# In silico mutation of a helical minibinder against a MIP18 family-like domain

The target was a MIP18 family-like domain-containing protein from Verrucomicrobiota, and the binder was a 92-residue minibinder. Structures and outcomes alike were computed by a model, not measured, so binding here always means predicted binding.

Target sequence: MNPIETECWEELKCVYDPEIPVNIVDLGLVYAVEAETIEKGAIDITVTMTLTHPGCTMGPYIMAQAKDRLSAIPDVKNVTMELVWDPPWTQERLSEAGKMQLGLL

Starting binder sequence: SERERRDARLYRVARRFLRFHRRRRDTLMARLSRAAHGFGPDEQGAYLVFVPKRLYRILGEDPAETIRRLAERHADDPEIRRLAELYERYGQ

Backbone model:
């Protein structure tokens, strides 16, 4: 994983679901982060993520927060948030840290 | 028993949820979430019922039965009693 993708994952750990007390990475919502250098000083980021439920009304706000944080990374020009439903989210996607924060461990 | 262990986990989940929302109630994201669900600033109690329903459904549990059972098992816990009371008021 390249350094910019690593930084993206760390930034995404600062984004929380407003209704579930876990950041979106530990909650298992982020499926992929891809950074592509277009030219010197120009990086495009694509985040592939899901939500816990298709009826989650907070999805746009979560994605807007994630987009805003990644857009602030130096040299990032575009951030695309790609919402997917397959594979569907399940609680098995929670990290150990996410499970501890929820009280499941 | 397995039921008792599951109930202990569900109780911890409720406790963490209540703490999270109490500590974050005035953040921009929390205010947007309440507004997105149609709750005004003075309707935080109704909001607290709505979100546990989602959480328990995600975990494969029936919210109404779970909240009732937790209130029975933890009758001396004022936060769980409050959650059950809010569910009775707003959970219909």
């Amino acid at each position: 994983m390249n350094p910019i993708e690593t930084e993206c994952w760390e930034e995404l750990k600062c984004v929380y679901d407003p209704e579930i007390p876990v950041n979106i990475v530990d909650l298992g919502l982020v499926y992929a982060v891809e950074a592509e250098t277009i030219e010197k000083g120009a990086i495009d980021i694509t985040v592939t993520m899901t939500l816990t439920h298709p009826g989650c009304t907070m999805g746009p706000y979560i994605m807007a927060q994630a987009k805003d944080r990644l857009s602030a990374i130096p040299d990032v020009k575009n951030v695309t948030m790609e919402l997917v439903w397959d594979p569907p989210w399940t609680q098995e996607r929670l990290s150990e840290a996410g499970k501890m924060q929820l009280g499941l461990l | 028993s397995e039921r008792e262990r599951r109930d202990a986990r569900l109780y911890r989940v409720a406790r963490r949820f209540l703490r999270f929302h109490r500590r974050r109630r005035d953040t921009l994201m929390a205010r947007l979430s309440r507004a997105a669900h149609g709750f005004g600033p003075d309707e935080q109690g109704a909001y607290l019922v709505f979100v546990p329903k989602r959480l328990y459904r995600i975990l494969g549990e029936d919210p109404a039965e779970t909240i009732r059972r937790l209130a029975e098992r933890h009758a001396d816990d004022p936060e769980i009693r409050r959650l059950a009371e809010l569910y009775e008021r707003y959970g219909q």

The site on the target combines a loop around Y16 to V22, a helix carrying M58, Y61, I62 and Q65, a patch at W89 and Q91, and the C-terminal stretch from M100 to L105. In the starting design, helix 1 of the binder ran along the C-terminal stretch and reached the loop at P18 to P21. Helix 2 faced the M58 to Q65 helix, and helix 3 covered E19, I20, T52 and W89.

## 1. A36->Q and R54->I

Binder A36, on helix 2, made only slight contact with target T57, M58 and Y61. R54, on helix 3, formed salt bridges with D17 and E19, hydrogen-bonded to T52 and packed against I20. Predicted binding was improved, and both mutations were carried forward. Q36 hydrogen-bonded to T57, which alanine's side chain cannot do, while I54 had no steady contact. The new polar contact may have helped, but the contacts do not show why losing the salt bridges was tolerated.

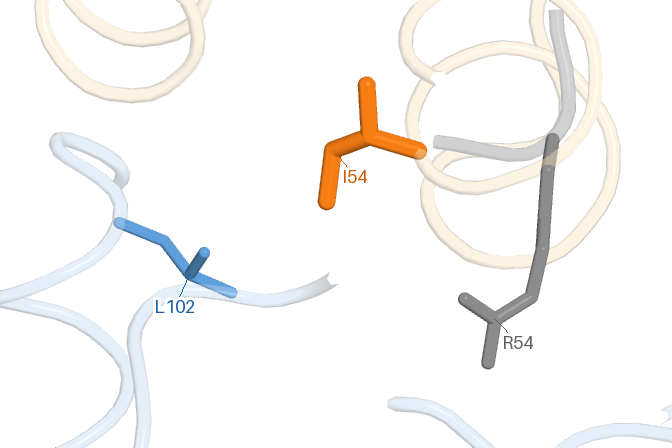
Close-up of R54->I, with target residue L102 drawn; the old side chain is gray, the new one orange and the target blue. Dashes in these pictures mark polar contacts in a single prediction; the description keeps to bonds found in a majority of the models.

## 2. F17->L, F20->D and L32->R

All three residues lay on helices 1 and 2. F20 packed on target E19, I20 and P21, F17 only grazed E19, and L32 had no steady contact. Computed binding went down sharply and the current lead stayed in place. The model gave no reliable placement, so new contacts cannot be read. A likely contributor is D20, which put a negative charge where an aromatic ring had met hydrophobic residues and acidic E19.

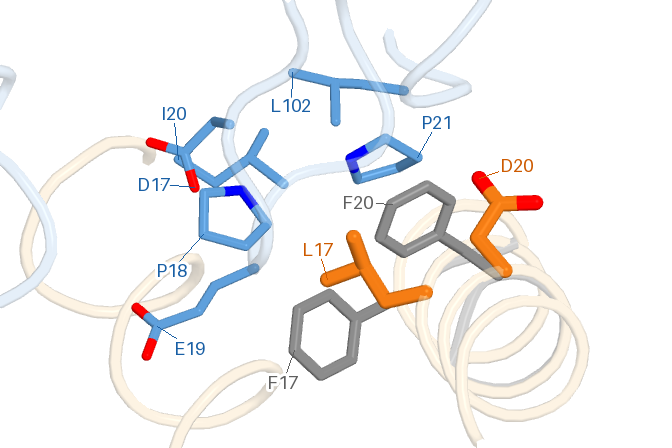
Close-up of F20->D and F17->L, with target residues D17, P18, E19, I20, P21 and L102.

## 3. F20->Y, S33->D and I58->L

F20 made the same contacts as before. S33, on helix 2, hydrogen-bonded to target E19 and packed on E19 and M58. I58, on helix 3, packed on I20 and W89, and its backbone hydrogen-bonded to Q91. Predicted binding was greatly reduced, and the mutant was dropped. Its interface could not be modelled with confidence. Repulsion between D33 and the target's E19 is one plausible cause, though the three mutations were not separated.

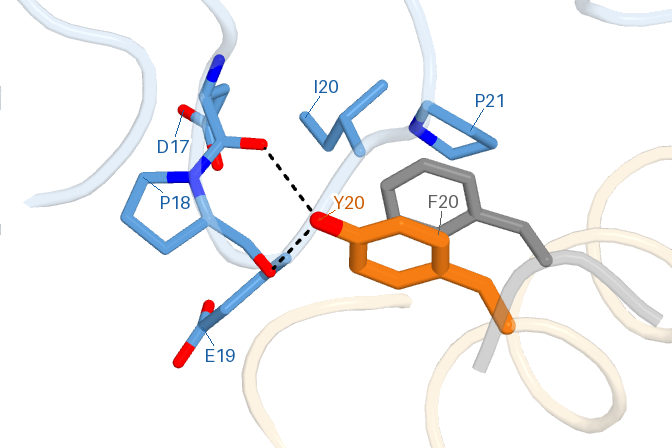
Close-up of F20->Y, with target residues D17, P18, E19, I20 and P21.

## 4. R9->F, V13->Y and R16->V

These mutations lined the face of helix 1 toward the target's C-terminal stretch. R9 packed on L104, V13 on G103 and L104, and R16 on G103 while hydrogen-bonding to the backbone of M100. Computed binding went down by a large margin, leaving the current lead unchanged. No dependable contacts emerged. Valine's side chain cannot replace the hydrogen bond of R16, which may be part of the reason.

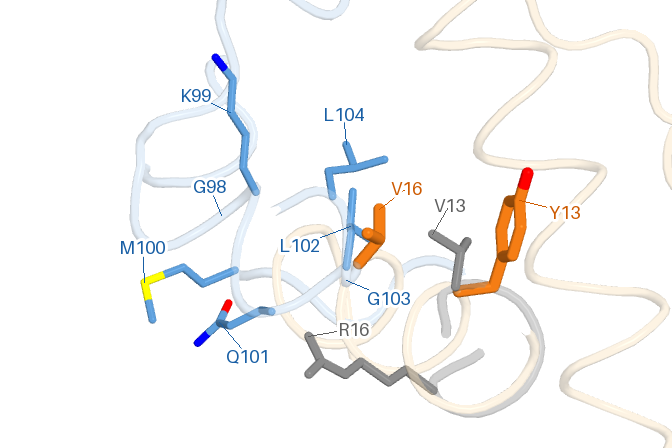
Close-up of V13->Y and R16->V, with target residues G98 to L104.

## 5. R16->E and K53->S

R16 again held the backbone of M100 and packed on G103. K53, on helix 3, formed salt bridges with target D17 and E19 and packed on I20. Predicted binding was reduced severely, and neither mutation was kept. The modelled arrangement was too uncertain to describe. Both changes removed a positive charge, and K53->S also removed the group that paired with D17 and E19; either could have contributed.

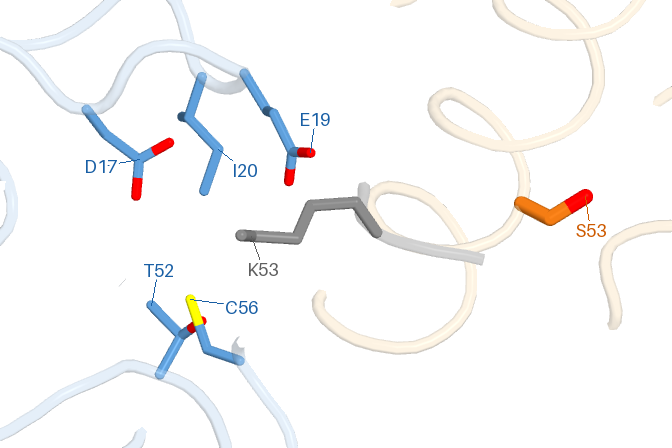
Close-up of K53->S, with target residues D17, E19, I20, T52 and C56.

## 6. S33->E, K53->R and L59->F

S33 touched target E19 and M58, K53 paired with D17 and E19, and L59, on helix 3, packed on L104. Computed binding went down heavily, so the current lead stood. The new contacts could not be trusted. K53->R preserved the positive charge, so charge loss cannot be the explanation here; a second acid facing E19, from S33->E, is a more likely problem.

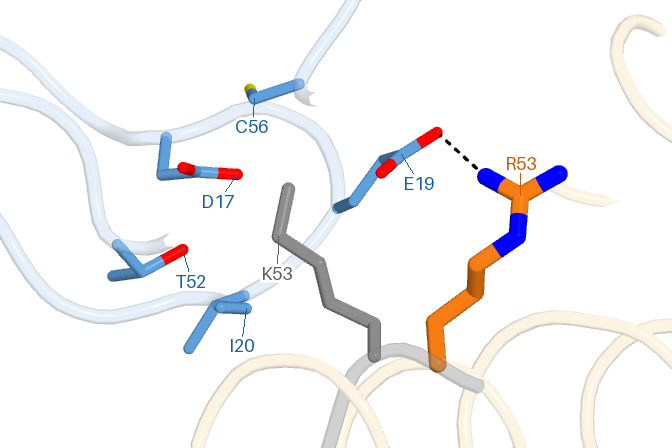
Close-up of K53->R, with target residues D17, E19, I20, T52 and C56.

## 7. V13->S and M29->Y

V13 packed on target G103 and L104, and M29, on helix 2, packed on Y61. Predicted binding was reduced, and the mutant was set aside. This time the interface was resolved: S13 hydrogen-bonded to the backbone of L102, and Y29 packed on both P18 and Y61. Elsewhere, K53 lost its salt bridge with E19 and its packing on I20. Serine's smaller, polar side chain also gave up V13's hydrophobic packing, a possible reason for the decline.

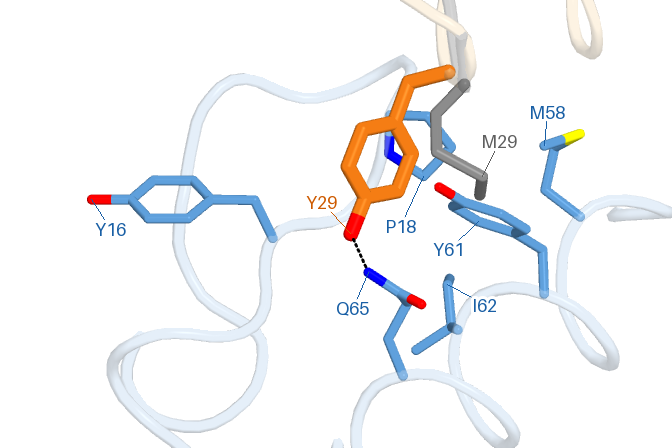
Close-up of M29->Y, with target residues Y16, P18, M58, Y61, I62 and Q65.

## 8. V51->A, P52->F and Y56->M

None of these helix 3 residues had a steady contact with the target. Computed binding went up by a large margin, and all three mutations joined the current lead. A51 packed on E19, while F52 and M56 still touched nothing steadily. Q36 gained packing on M58 and a hydrogen bond to Y61, and S33 gained packing on P18, but K53 lost its salt bridge with E19. These modest shifts do not account for so large a gain, nor show which mutation mattered.

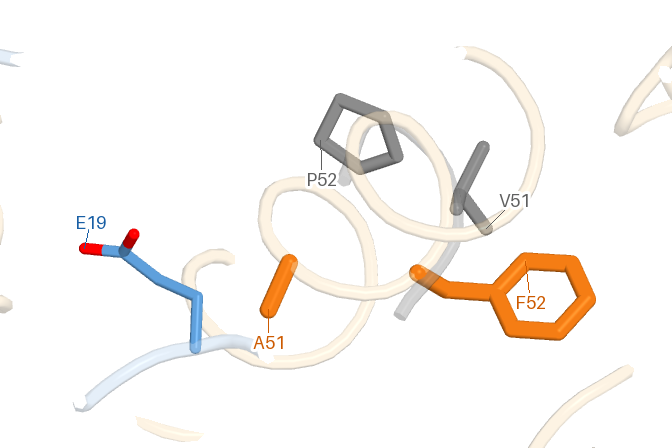
Close-up of V51->A and P52->F, with target residue E19.

## 9. F17->Y, H21->D and R24->Q

F17 brushed target E19 and P21, and R24 lay lightly against Y16 and P18. H21 did more, hydrogen-bonding to the backbone of E19 and packing on that residue. Predicted binding was strongly reduced, and the current lead remained as it was. The model did not settle on an interface. D21 would have brought a negative charge beside acidic E19, a likely though unisolated cause.

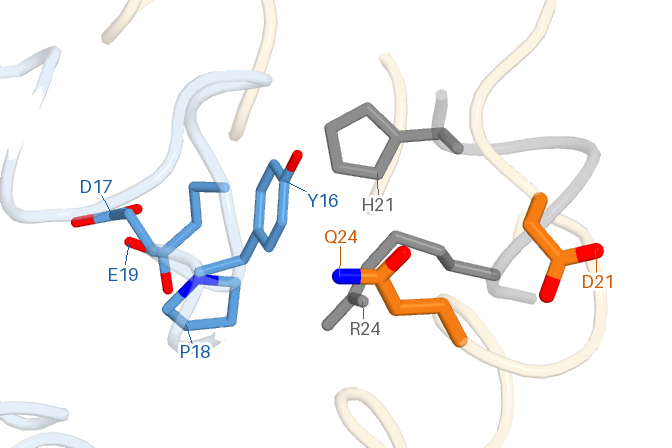
Close-up of H21->D and R24->Q, with target residues Y16, D17, P18 and E19.

## 10. R24->Y, S33->T and I58->G

R24 made only light contact with target Y16 and P18. S33 packed on P18 and M58 and hydrogen-bonded to E19, and I58 packed on I20 and W89. Computed binding went down greatly, and nothing was carried forward. No firm contacts were available for the mutant. Glycine has no side chain to cover I20 and W89, which probably hurt, but the other two mutations may also have contributed.

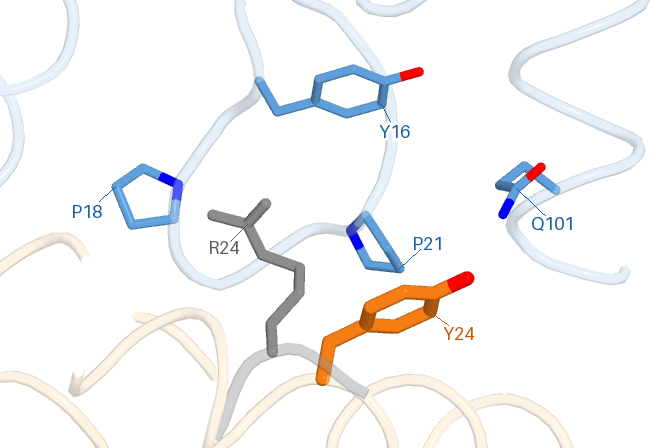
Close-up of R24->Y, with target residues Y16, P18, P21 and Q101.

## 11. R16->Q and F20->M

R16 hydrogen-bonded to the backbone of target M100 and packed on L102 and G103. F20 packed on I20 and P21. Predicted binding was much reduced, and the current lead was retained. The interface was left unresolved. Both replacements kept the broad character of the old residue, one polar and one hydrophobic, so simple chemistry does not explain the size of the drop.

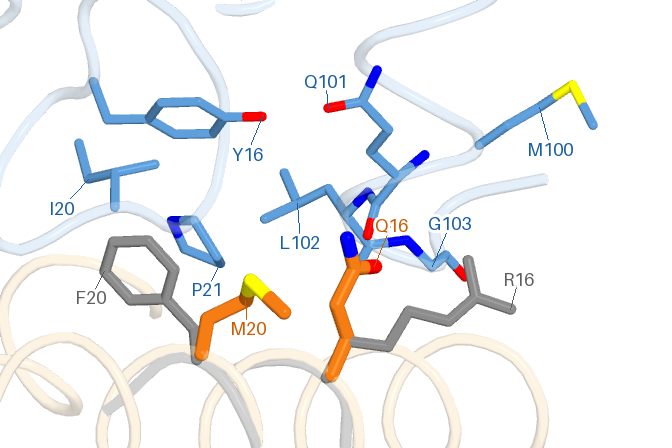
Close-up of F20->M and R16->Q, with target residues Y16, I20, P21 and M100 to G103.

## 12. R12->M, L32->V and H37->S

R12, on helix 1, hydrogen-bonded to the backbone of target G103 and L105 and packed on G103. L32 made slight contact with M58 and Y61, and H37 hydrogen-bonded to T57 and packed on M58. Computed binding went down steeply, and the mutant was rejected. Its contacts could not be assigned. Methionine cannot supply the hydrogen bonds of R12, which may explain some of the loss.

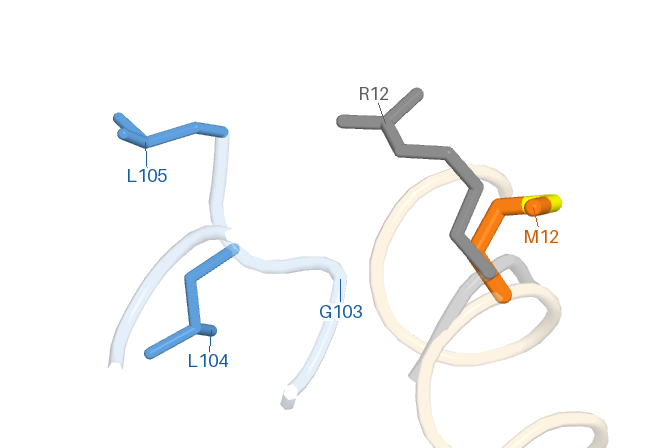
Close-up of R12->M, with target residues G103, L104 and L105.

## 13. F20->M and F50->I

F20 packed on target I20 and P21, while F50, on helix 3, had no steady contact. Predicted binding was reduced by a wide margin, so neither mutation was adopted. The model did show an interface: M20 packed on P21, Q101 and L102, and I50 just reached E19. However, M29 lost its packing on P18 and Y61, and H21 its packing on E19. Those lost contacts are a plausible reason.

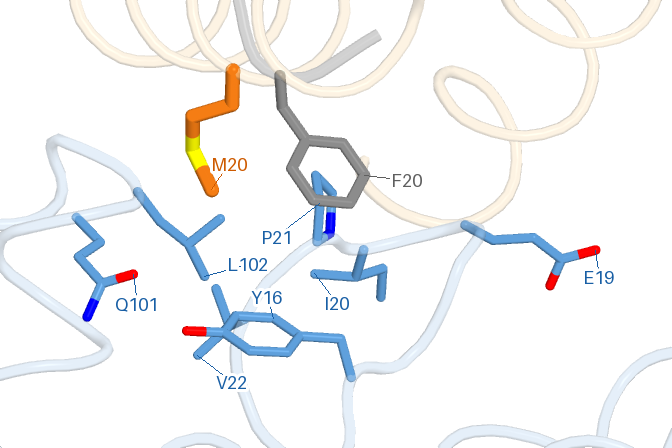
Close-up of F20->M, with target residues Y16, E19, I20, P21, V22, Q101 and L102.

## 14. F17->V, F20->H and H37->Y

F17 skimmed target E19 and P21, F20 packed on I20 and P21, and H37 bonded to T57 and packed on M58. Computed binding went down markedly, and the current lead was unchanged. H20 hydrogen-bonded to the backbone of P18 and kept P21 but not I20, while Y37 hydrogen-bonded to the backbone of T57. H21 and I54 both lost packing on E19. Swapping hydrophobic F20 for a more polar residue may have weakened the contact with I20.

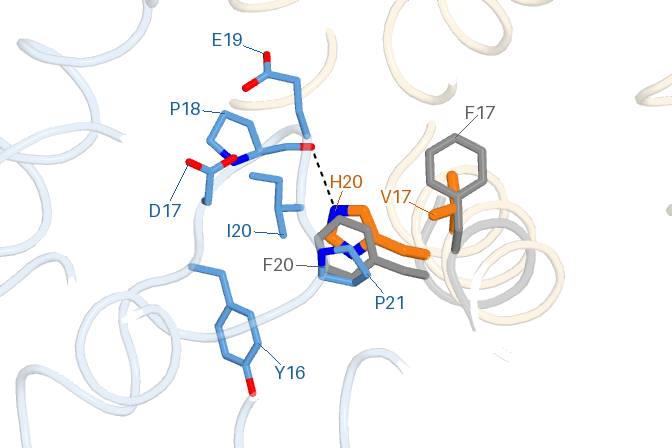
Close-up of F20->H and F17->V, with target residues Y16 to P21.

## 15. R16->Q, F20->M and L28->E

R16 held the backbone of target M100 and packed on L102 and G103, F20 packed on I20 and P21, and L28, on helix 2, had no steady contact. Predicted binding was improved greatly, and all three mutations entered the current lead. Q16 hydrogen-bonded to the backbone of Q101 and packed on Q101 and L102; M20 packed on P21, Q101 and L102. Mutant 11 had the first two mutations in the same background, so adding L28->E made the difference. E28 touched nothing steadily, and the contacts do not explain its effect.

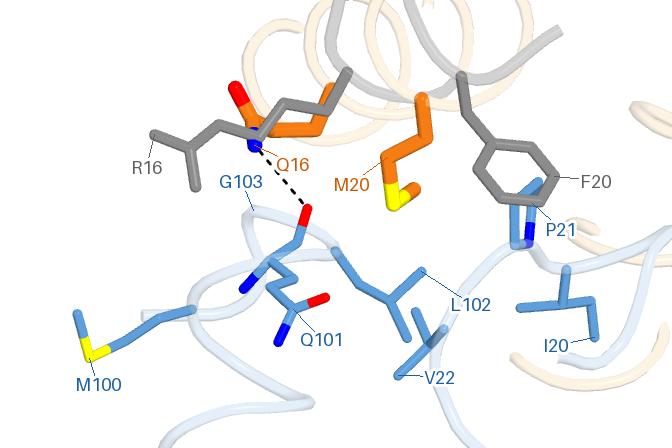
Close-up of F20->M and R16->Q, with target residues I20, P21, V22 and M100 to G103.

## 16. R9->Y and R57->W

R9 packed on target L104, and R57, on helix 3, packed on the target's H53. Computed binding went down drastically, and both arginines were retained. The model offered no trustworthy interface. Each mutation replaced a flexible, positively charged side chain with an aromatic one, which may not suit these contacts, but the two effects cannot be told apart.

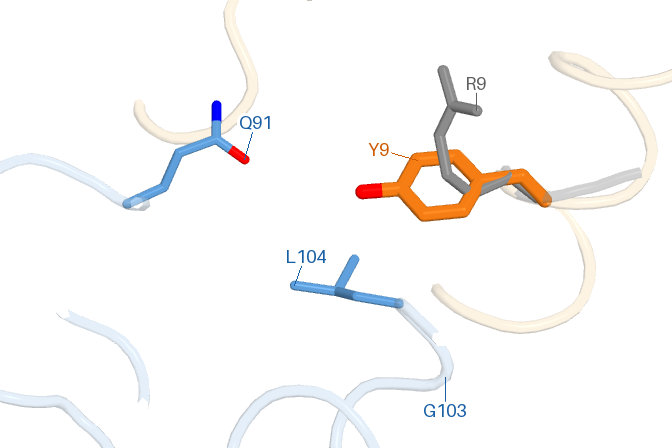
Close-up of R9->Y, with target residues Q91, G103 and L104.

## 17. V13->Y and H21->W

V13 packed on target G103 and L104. H21 hydrogen-bonded to the backbone of E19 and packed on E19 and P21. Predicted binding was reduced very strongly, and the current lead held. No clear set of contacts could be recovered. Both new side chains are much larger than the old ones, so crowding is a reasonable inference.

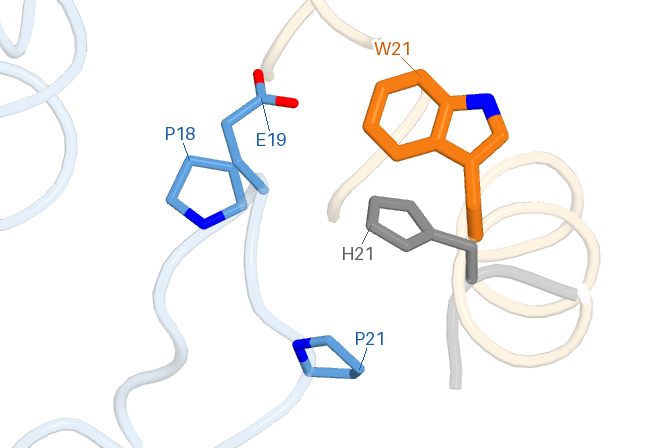
Close-up of H21->W, with target residues P18, E19 and P21.

## 18. V13->Q, S33->W and Q36->E

V13 packed on target G103 and L104, S33 packed on P18 and M58 and hydrogen-bonded to E19, and Q36 packed on M58 and hydrogen-bonded to Y61. Computed binding went down substantially, and none of the mutations was kept. The binder's placement was again uncertain. Q13 set a polar group against hydrophobic L104, and W33 was far bulkier than serine; either may have contributed.

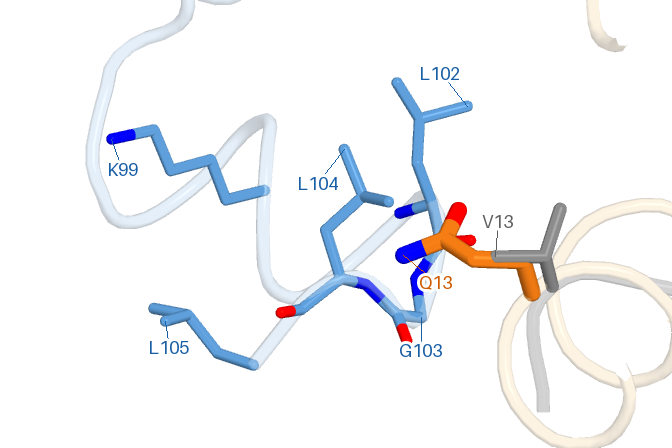
Close-up of V13->Q, with target residues K99 and L102 to L105.

## Final design

Mutant 15 was the overall best, with predicted binding far above that of the starting design. It carried eight mutations: R16->Q, F20->M, L28->E, A36->Q, V51->A, P52->F, R54->I and Y56->M.

Final binder sequence: SERERRDARLYRVARQFLRMHRRRRDTEMARLSRAQHGFGPDEQGAYLVFAFKILMRILGEDPAETIRRLAERHADDPEIRRLAELYERYGQ

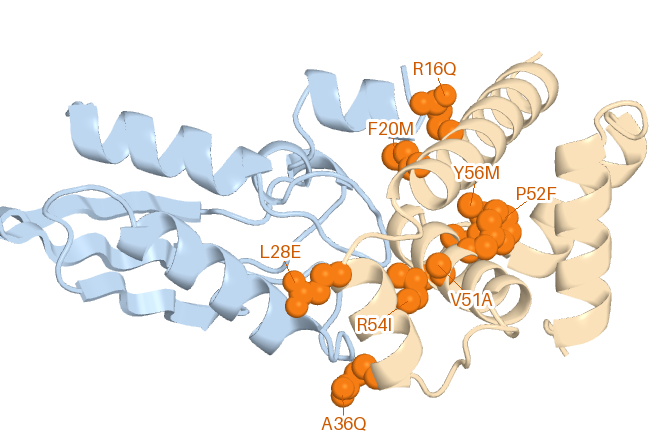
The whole final complex, with the target pale blue, the binder pale orange and the side chains that differ from the start shown as orange spheres.

## What this target wants from a binder

Along the target's C-terminal stretch, the predictions favor a compact hydrophobic residue at position 13: serine, glutamine and tyrosine all appeared in weaker mutants. Position 16 calls for a long polar side chain that can reach the backbone of M100 or Q101. Arginine served in the earlier leads and glutamine in the final one, whereas valine and glutamate accompanied losses. R9 and R12 are best kept.

Near P18 to P21, position 20 suits a hydrophobic residue. Methionine succeeded only alongside Q16 and E28, and aspartate, tyrosine and histidine all came with losses. H21 is worth keeping beside E19. Position 33 favors small, polar serine; acids risk repulsion from E19, and threonine and tryptophan fared no better.

On the remaining surface, Q36 and H37 supply polar contacts to Y61 and T57, while M29, I54, I58 and L59 offer hydrophobic cover. The K53 salt bridges look dispensable, since the final interface lacks them, although both K53 mutants scored poorly in combination.

Most mutations were tested together, so these preferences remain tentative. The clearest single comparison, L28->E, concerns a residue with no steady target contact, a reminder that the visible interface does not explain every predicted gain.